Client: The site I am asking about has a lysine on one of its strands, with glutamates and tyrosines nearby. The target is a nuclear pore complex subunit from a Bacteroidales bacterium, possibly just one domain, and the binder is a nanobody.

Target: MSAMIEPLVIQATHDCPDVILNKEMNCLEISGKALPENPKEFFNPIVDWIKEYAKEPNDETIISFKMEYINSASQKKIHDIILICKEIHERNNPVYIDWYYHPDDDGMKEEGETLSDLVKIPFRFFIY

Starting binder: EVQLVESGGGLVQPGGSLRLSCAASGRPLIYSDTGWYRQAPGKGRELVAGIKRNDGSTGYADSVKGRFTISRDNAKNTLYLQMNSLRPEDTAVYYCAFPMGPRSLEDVDNMDYWGQGTLVTVSS

Consultant: That lysine is target K66, numbering each chain sequentially rather than by an antibody scheme. All structures and binding changes here are computed, and none is confirmed by measurement.

Client: The first trial makes binder edits R27P and R103S. In CDR1, R27 rests on target C27 and forms a salt bridge with E29. In CDR3, R103 pairs with target E68 but lies near the like-charged K66. Worth it?

Consultant: Probably not. Binding is predicted to fall sharply, and no reliable bound arrangement emerges. Neither replacement can form a salt bridge, and proline also constrains the backbone, so either edit could be responsible.

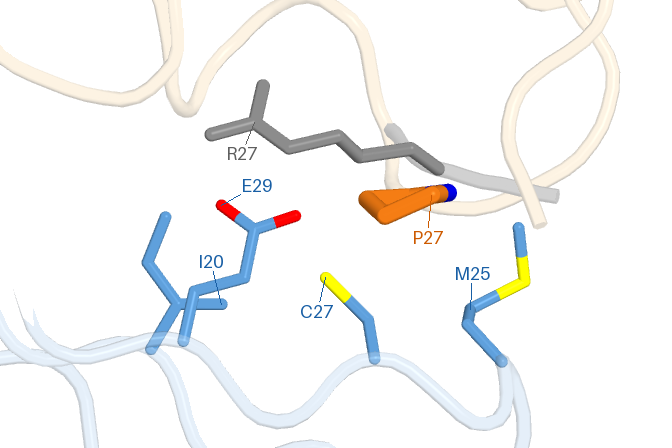
R27P, laid onto the earlier pose, near target C27 and E29, with the old side chain gray, the new one orange and target residues blue. Here and below, any dashes link polar atoms that lie close in one sampled model; the text goes by what most predictions agree on, which may be fewer bonds.

Client: Next, G26Q and M100Q. G26 grazes target M25. M100 lies against target E29, S64, K66 and Y100, with a backbone hydrogen bond to K66. Does this variant hold on as well?

Consultant: No, it is predicted to hold far less well, and its placement is uncertain. Methionine's flexible, nonpolar chain probably suits the carbon-rich parts of those residues better than an amide does, though G26Q may contribute.

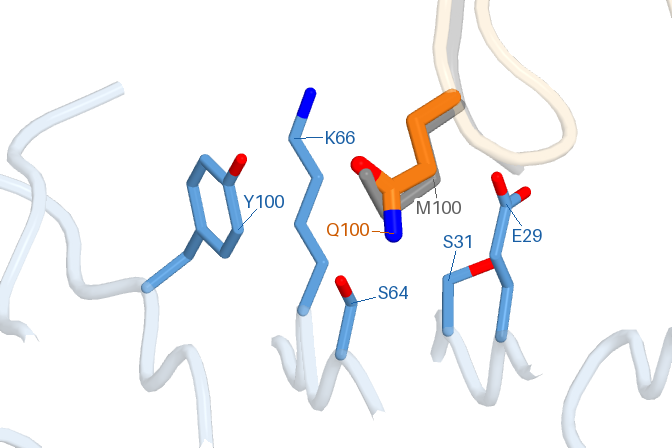
M100Q beside target E29, S64, K66 and Y100.

Client: What would you expect from R27L with G101N? R27 meets target C27 and E29, while G101 only brushes target D18 and S31.

Consultant: Much weaker predicted binding, with no dependable pose. Leucine cannot pair with E29, and asparagine may crowd a spot where glycine leaves room.

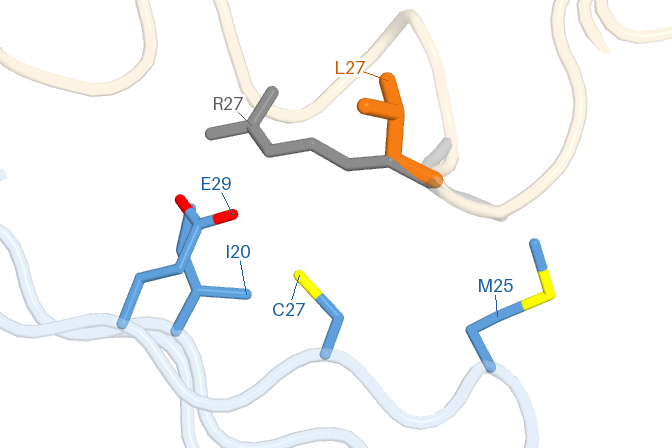
R27L, laid onto the earlier pose, near target C27 and E29.

Client: I am considering N110K and D112Q in CDR3. N110 lightly touches target K66 and Y128, and D112 forms a salt bridge with K66. Worthwhile?

Consultant: Probably not; a large drop is predicted, and the model cannot settle on a complex. Together the edits remove K66's negative partner and put a positive charge nearby, which is plausibly unfavorable.

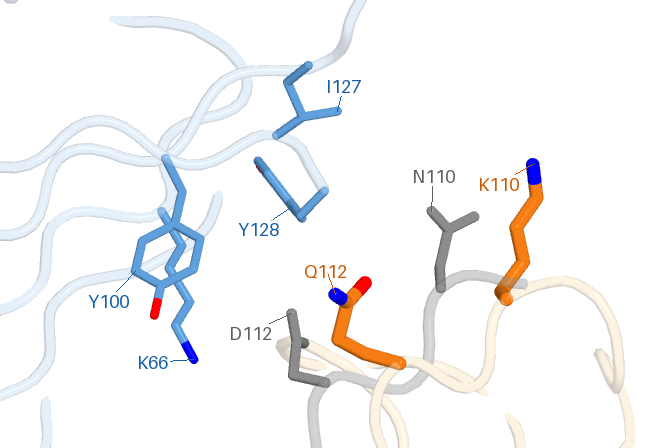
D112Q and N110K near target K66 and Y128.

Client: Take R103W with S104N. R103 sits by target E68 and K66, and S104 has no lasting target contact. Does the binder hold on as well?

Consultant: Yes, and far better in the prediction, so this becomes the running best. W103 packs against target K66 and Y128, and binder N110 gains a backbone hydrogen bond to K66. N104 stays clear of the target. Replacing charge repulsion with a broad aromatic face probably outweighs the lost E68 salt bridge, although the edits are not tested separately.

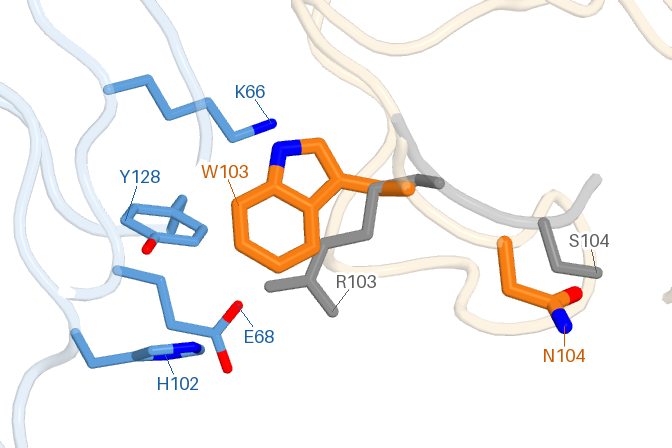
R103W and S104N near target K66, E68 and Y128.

Client: From there, what should W103Q and D112Y do? W103 lies on target K66 and Y128, and D112 both presses against K66 and pairs with its charge.

Consultant: Probably weaken binding greatly, with no trustworthy pose predicted. K66 would lose its aromatic cover and its acidic partner at once, and either loss might matter.

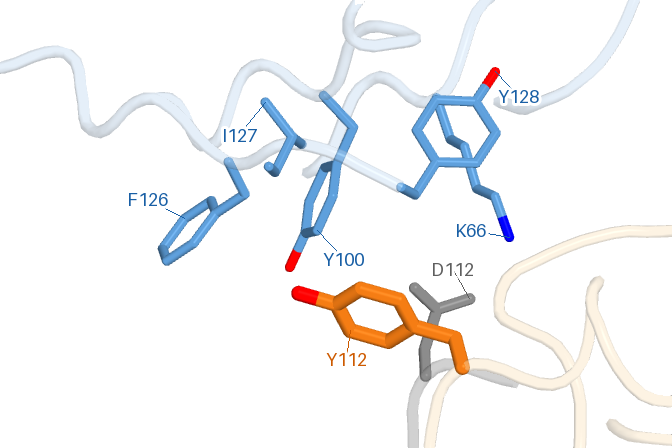
D112Y near target K66, Y100 and Y128.

Client: How about G26M and N54Y? G26 skims target M25, and N54, in CDR2, hydrogen-bonds to target Q11. Worth making?

Consultant: Not for binding; little change is expected, and the running best stays. M26 still only skims M25, while Y54 leans on Q11. Binder R27 gains packing against target E29, and binder P102 loses it against target G32. These small exchanges may cancel.

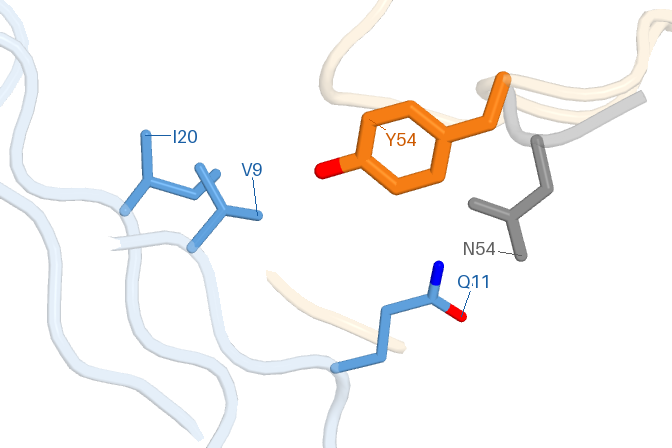
N54Y near target V9, Q11 and I20, with the old binder laid onto the new pose.

Client: Now N54T and Y113F. N54 has its bond to target Q11. Y113, initially hydrogen-bonded to target E29, only grazes it in the running best. Is the hold as good?

Consultant: Yes, about as good by prediction, so neither edit is kept. T54 makes only faint contact with Q11, and F113 has no steady contact. Neither the Q11 bond nor the tyrosine hydroxyl appears essential.

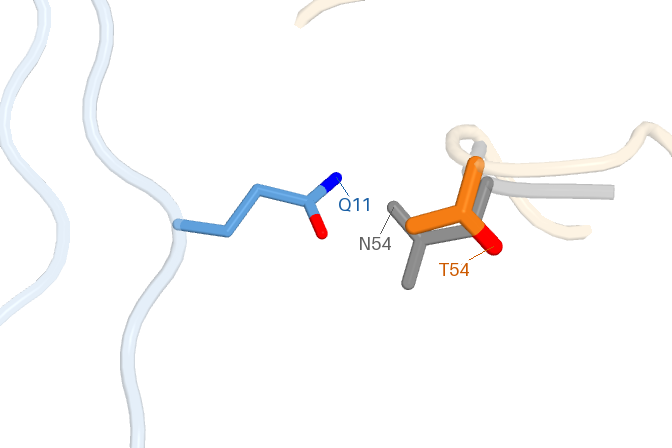
N54T beside target Q11.

Client: What do you expect of R53E and N110F? R53, in CDR2, forms a salt bridge with target D18, and N110 has its backbone bond to target K66.

Consultant: A steep fall in predicted binding, without a convincing pose. Glutamate would face another acid at D18, a likely repulsion. Phenylalanine may also be too bulky beside K66.

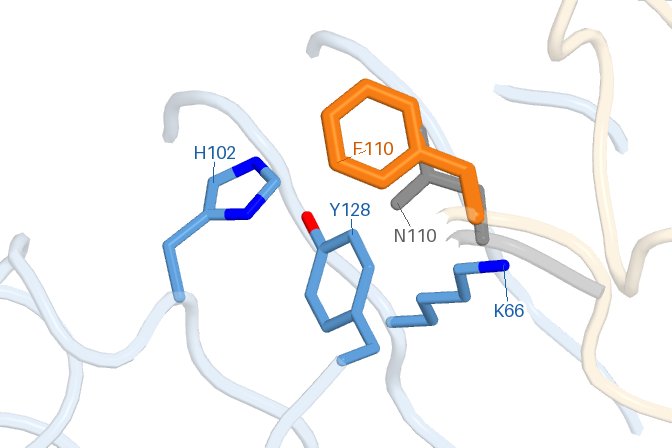
N110F near target K66 and Y128.

Client: Is N54A with D112M worth trying? N54 bonds to target Q11, and D112 pairs with target K66.

Consultant: Probably not; binding is predicted to drop heavily, and the docking is unresolved. Since other replacements at 54 are tolerated, I suspect the loss of aspartate's charge, though alanine is not tested alone.

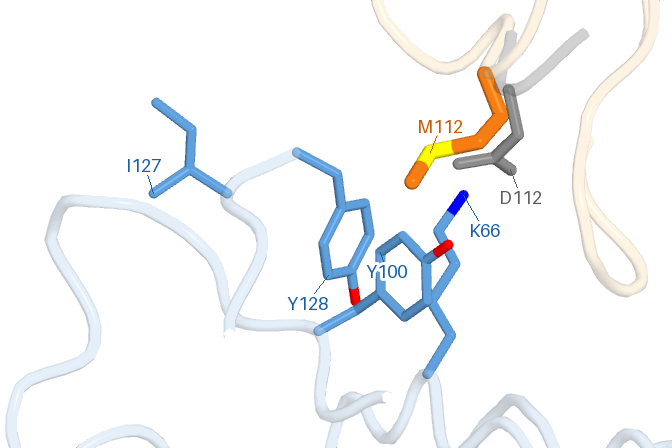
D112M near target K66, Y100 and Y128.

Client: With G26R and R53Q, does it hold as well? G26 is just within reach of target M25, and R53 pairs with target D18.

Consultant: No, the predicted hold is far weaker, with no clear bound position. Glutamine is neutral, so even without repulsion, losing the D18 salt bridge may be costly. Arginine at 26 could also interfere.

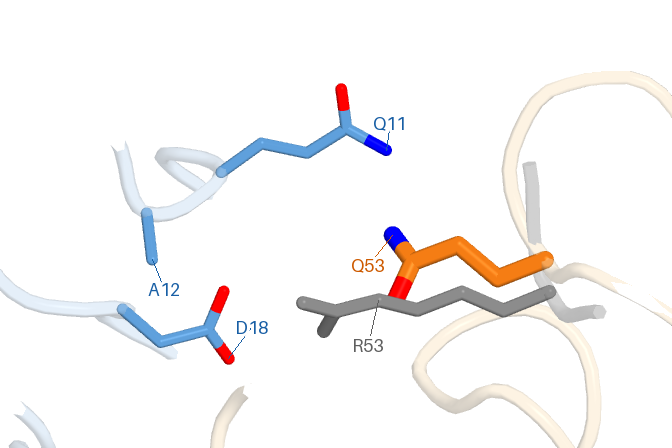
R53Q near target Q11, A12 and D18.

Client: What would W103F and D112E do? W103 covers target K66 and Y128, and D112 sits against K66 in a salt bridge.

Consultant: Probably weaken binding a great deal. Yet in the model F103 packs against target K66, E68 and Y128, and E112 keeps the salt bridge while touching and hydrogen-bonding to target Y100. The contacts do not explain the loss. Ring size or the acid's reach may matter, beyond simply being aromatic or negative.

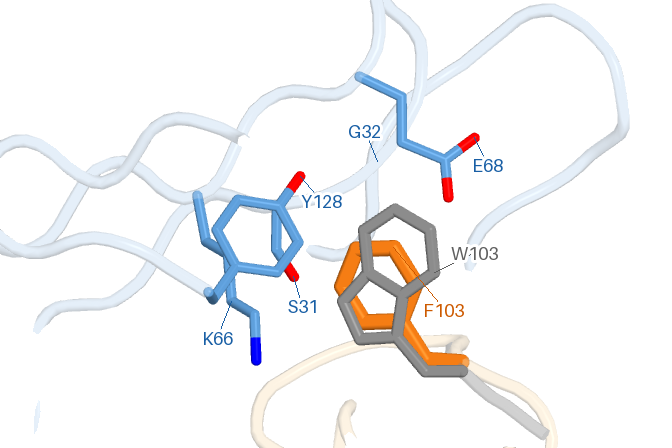
W103F among target S31, G32, K66, E68 and Y128.

Client: I am thinking about M111L with Y113F. M111 makes no steady target contact, and Y113 brushes target E29. Worth it?

Consultant: Probably, yes. A gain is predicted, making this the running best. Neither new residue touches the target steadily, but binder N110 now packs against target Y128. Y113F brought no gain alongside N54T, so leucine may be helping indirectly by shaping CDR3.

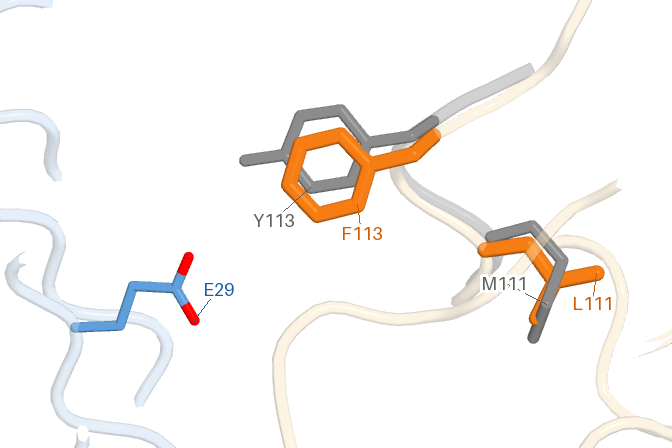
Y113F and M111L, with target E29.

Client: Does that design hold as well with M100I and G101S? M100 spans target E29, S64, K66 and Y100 and bonds to K66 through the backbone. G101 grazes target D18 and S31.

Consultant: No, it is predicted to hold much less well. I100 loses the S64 contact and the backbone bond. S101 gains packing on D18 and a backbone bond to S31, while binder W103 gives up contacts with target S31 and G32 and meets E68. A branched residue at 100, an added side chain at 101, or both may displace the loop.

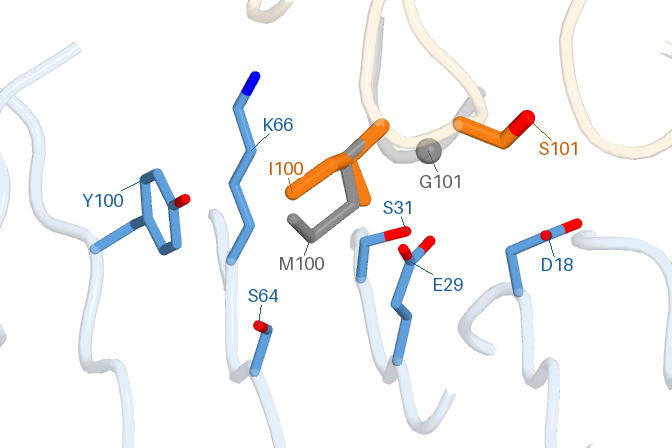
M100I and G101S near target D18, E29, S31, S64, K66 and Y100.

Client: What do you expect from W103R and N110G? In the running best, W103 rests on target S31, G32, K66 and Y128. N110 has its backbone bond to K66 and lies against Y128.

Consultant: A large predicted weakening. R103 regains the E68 salt bridge but again sits near K66's positive charge, and G110 hardly reaches K66. The bridge seems a poor substitute for tryptophan's packing, and glycine's flexibility may loosen the loop too.

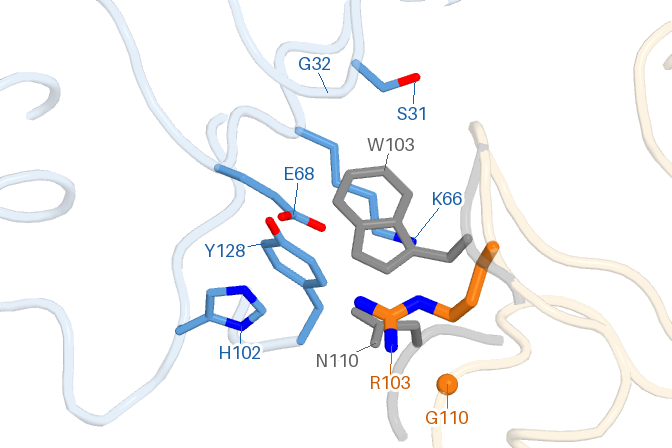
W103R and N110G near target K66, E68 and Y128.

Client: Are N110S and F113W worthwhile? N110 meets target K66 and Y128, while F113 has no persistent target contact.

Consultant: Probably, yes. Binding is predicted to improve, and both edits join the running best. S110 keeps the backbone bond to K66 without the Y128 packing, and W113 only grazes target E29. A small polar residue seems to suit 110, but these contacts do not account for the gain.

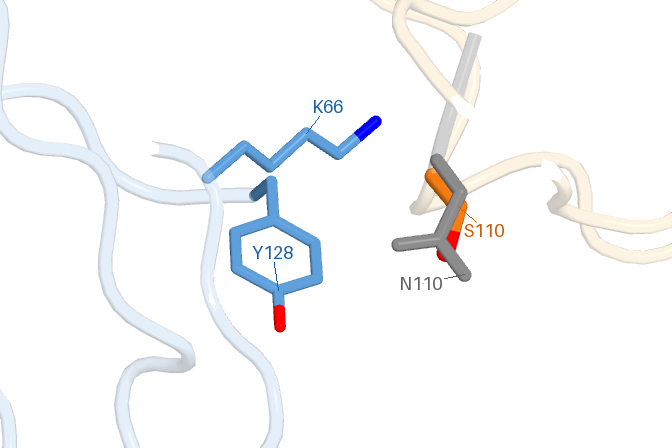
N110S near target K66 and Y128.

Client: And with Y31N and G101R, does it hold as well? Binder Y31, in CDR1, lies on target I20 and C27 and hydrogen-bonds to N22. G101 brushes target D18 and S31.

Consultant: No, far less well by prediction, and no credible pose remains. Asparagine lacks the ring that covers that nonpolar patch, and arginine may not fit where glycine sits.

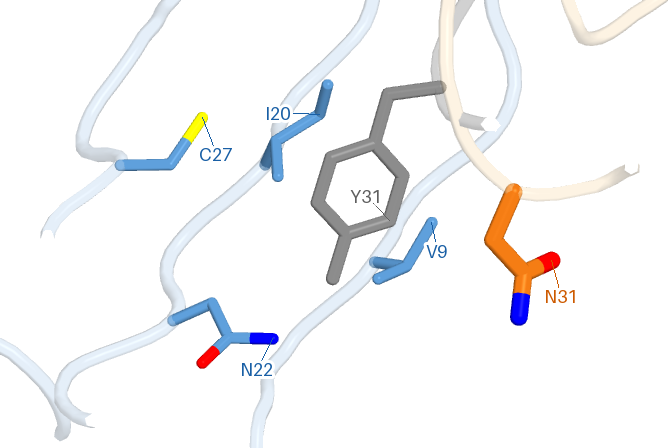
Y31N near target V9, I20, N22 and C27.

Client: Which design comes out best overall?

Consultant: The one carrying R103W, S104N, N110S, M111L and Y113W. It is predicted to bind far better than the start, with a confidently modelled interface.

Final binder: EVQLVESGGGLVQPGGSLRLSCAASGRPLIYSDTGWYRQAPGKGRELVAGIKRNDGSTGYADSVKGRFTISRDNAKNTLYLQMNSLRPEDTAVYYCAFPMGPWNLEDVDSLDWWGQGTLVTVSS

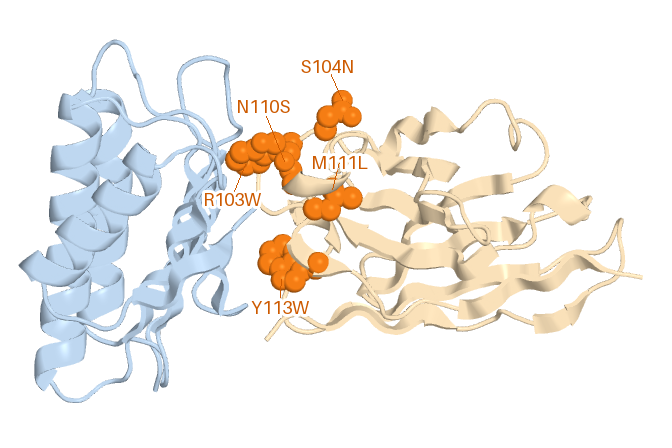
The final complex, with the target pale blue, the binder pale orange and the changed side chains as orange spheres.

Client: So what does this target want from a binder?

Consultant: The predictions favor surrounding target K66 with CDR3: tryptophan at 103 for broad packing, aspartate at 112 for a salt bridge, unbranched methionine at 100, and a small polar residue at 110, the last two also making backbone bonds. Glycine at 101 seems to leave needed room, while binder P102 rests on target A12, S31 and G32.

Beyond CDR3, they favor binder arginines at 27 and 53, facing target E29 and D18, and tyrosine at 31 over target I20 and C27. Binder position 54 looks more forgiving, and 111 and 113 may help with little direct contact.

They disfavor positive charge near K66, removing the target's salt-bridge partners at 27, 53 or 112, and enlarging 101. Even conservative swaps at 103 and 112 fare badly together. Since every trial pairs edits, each single-position preference remains an inference.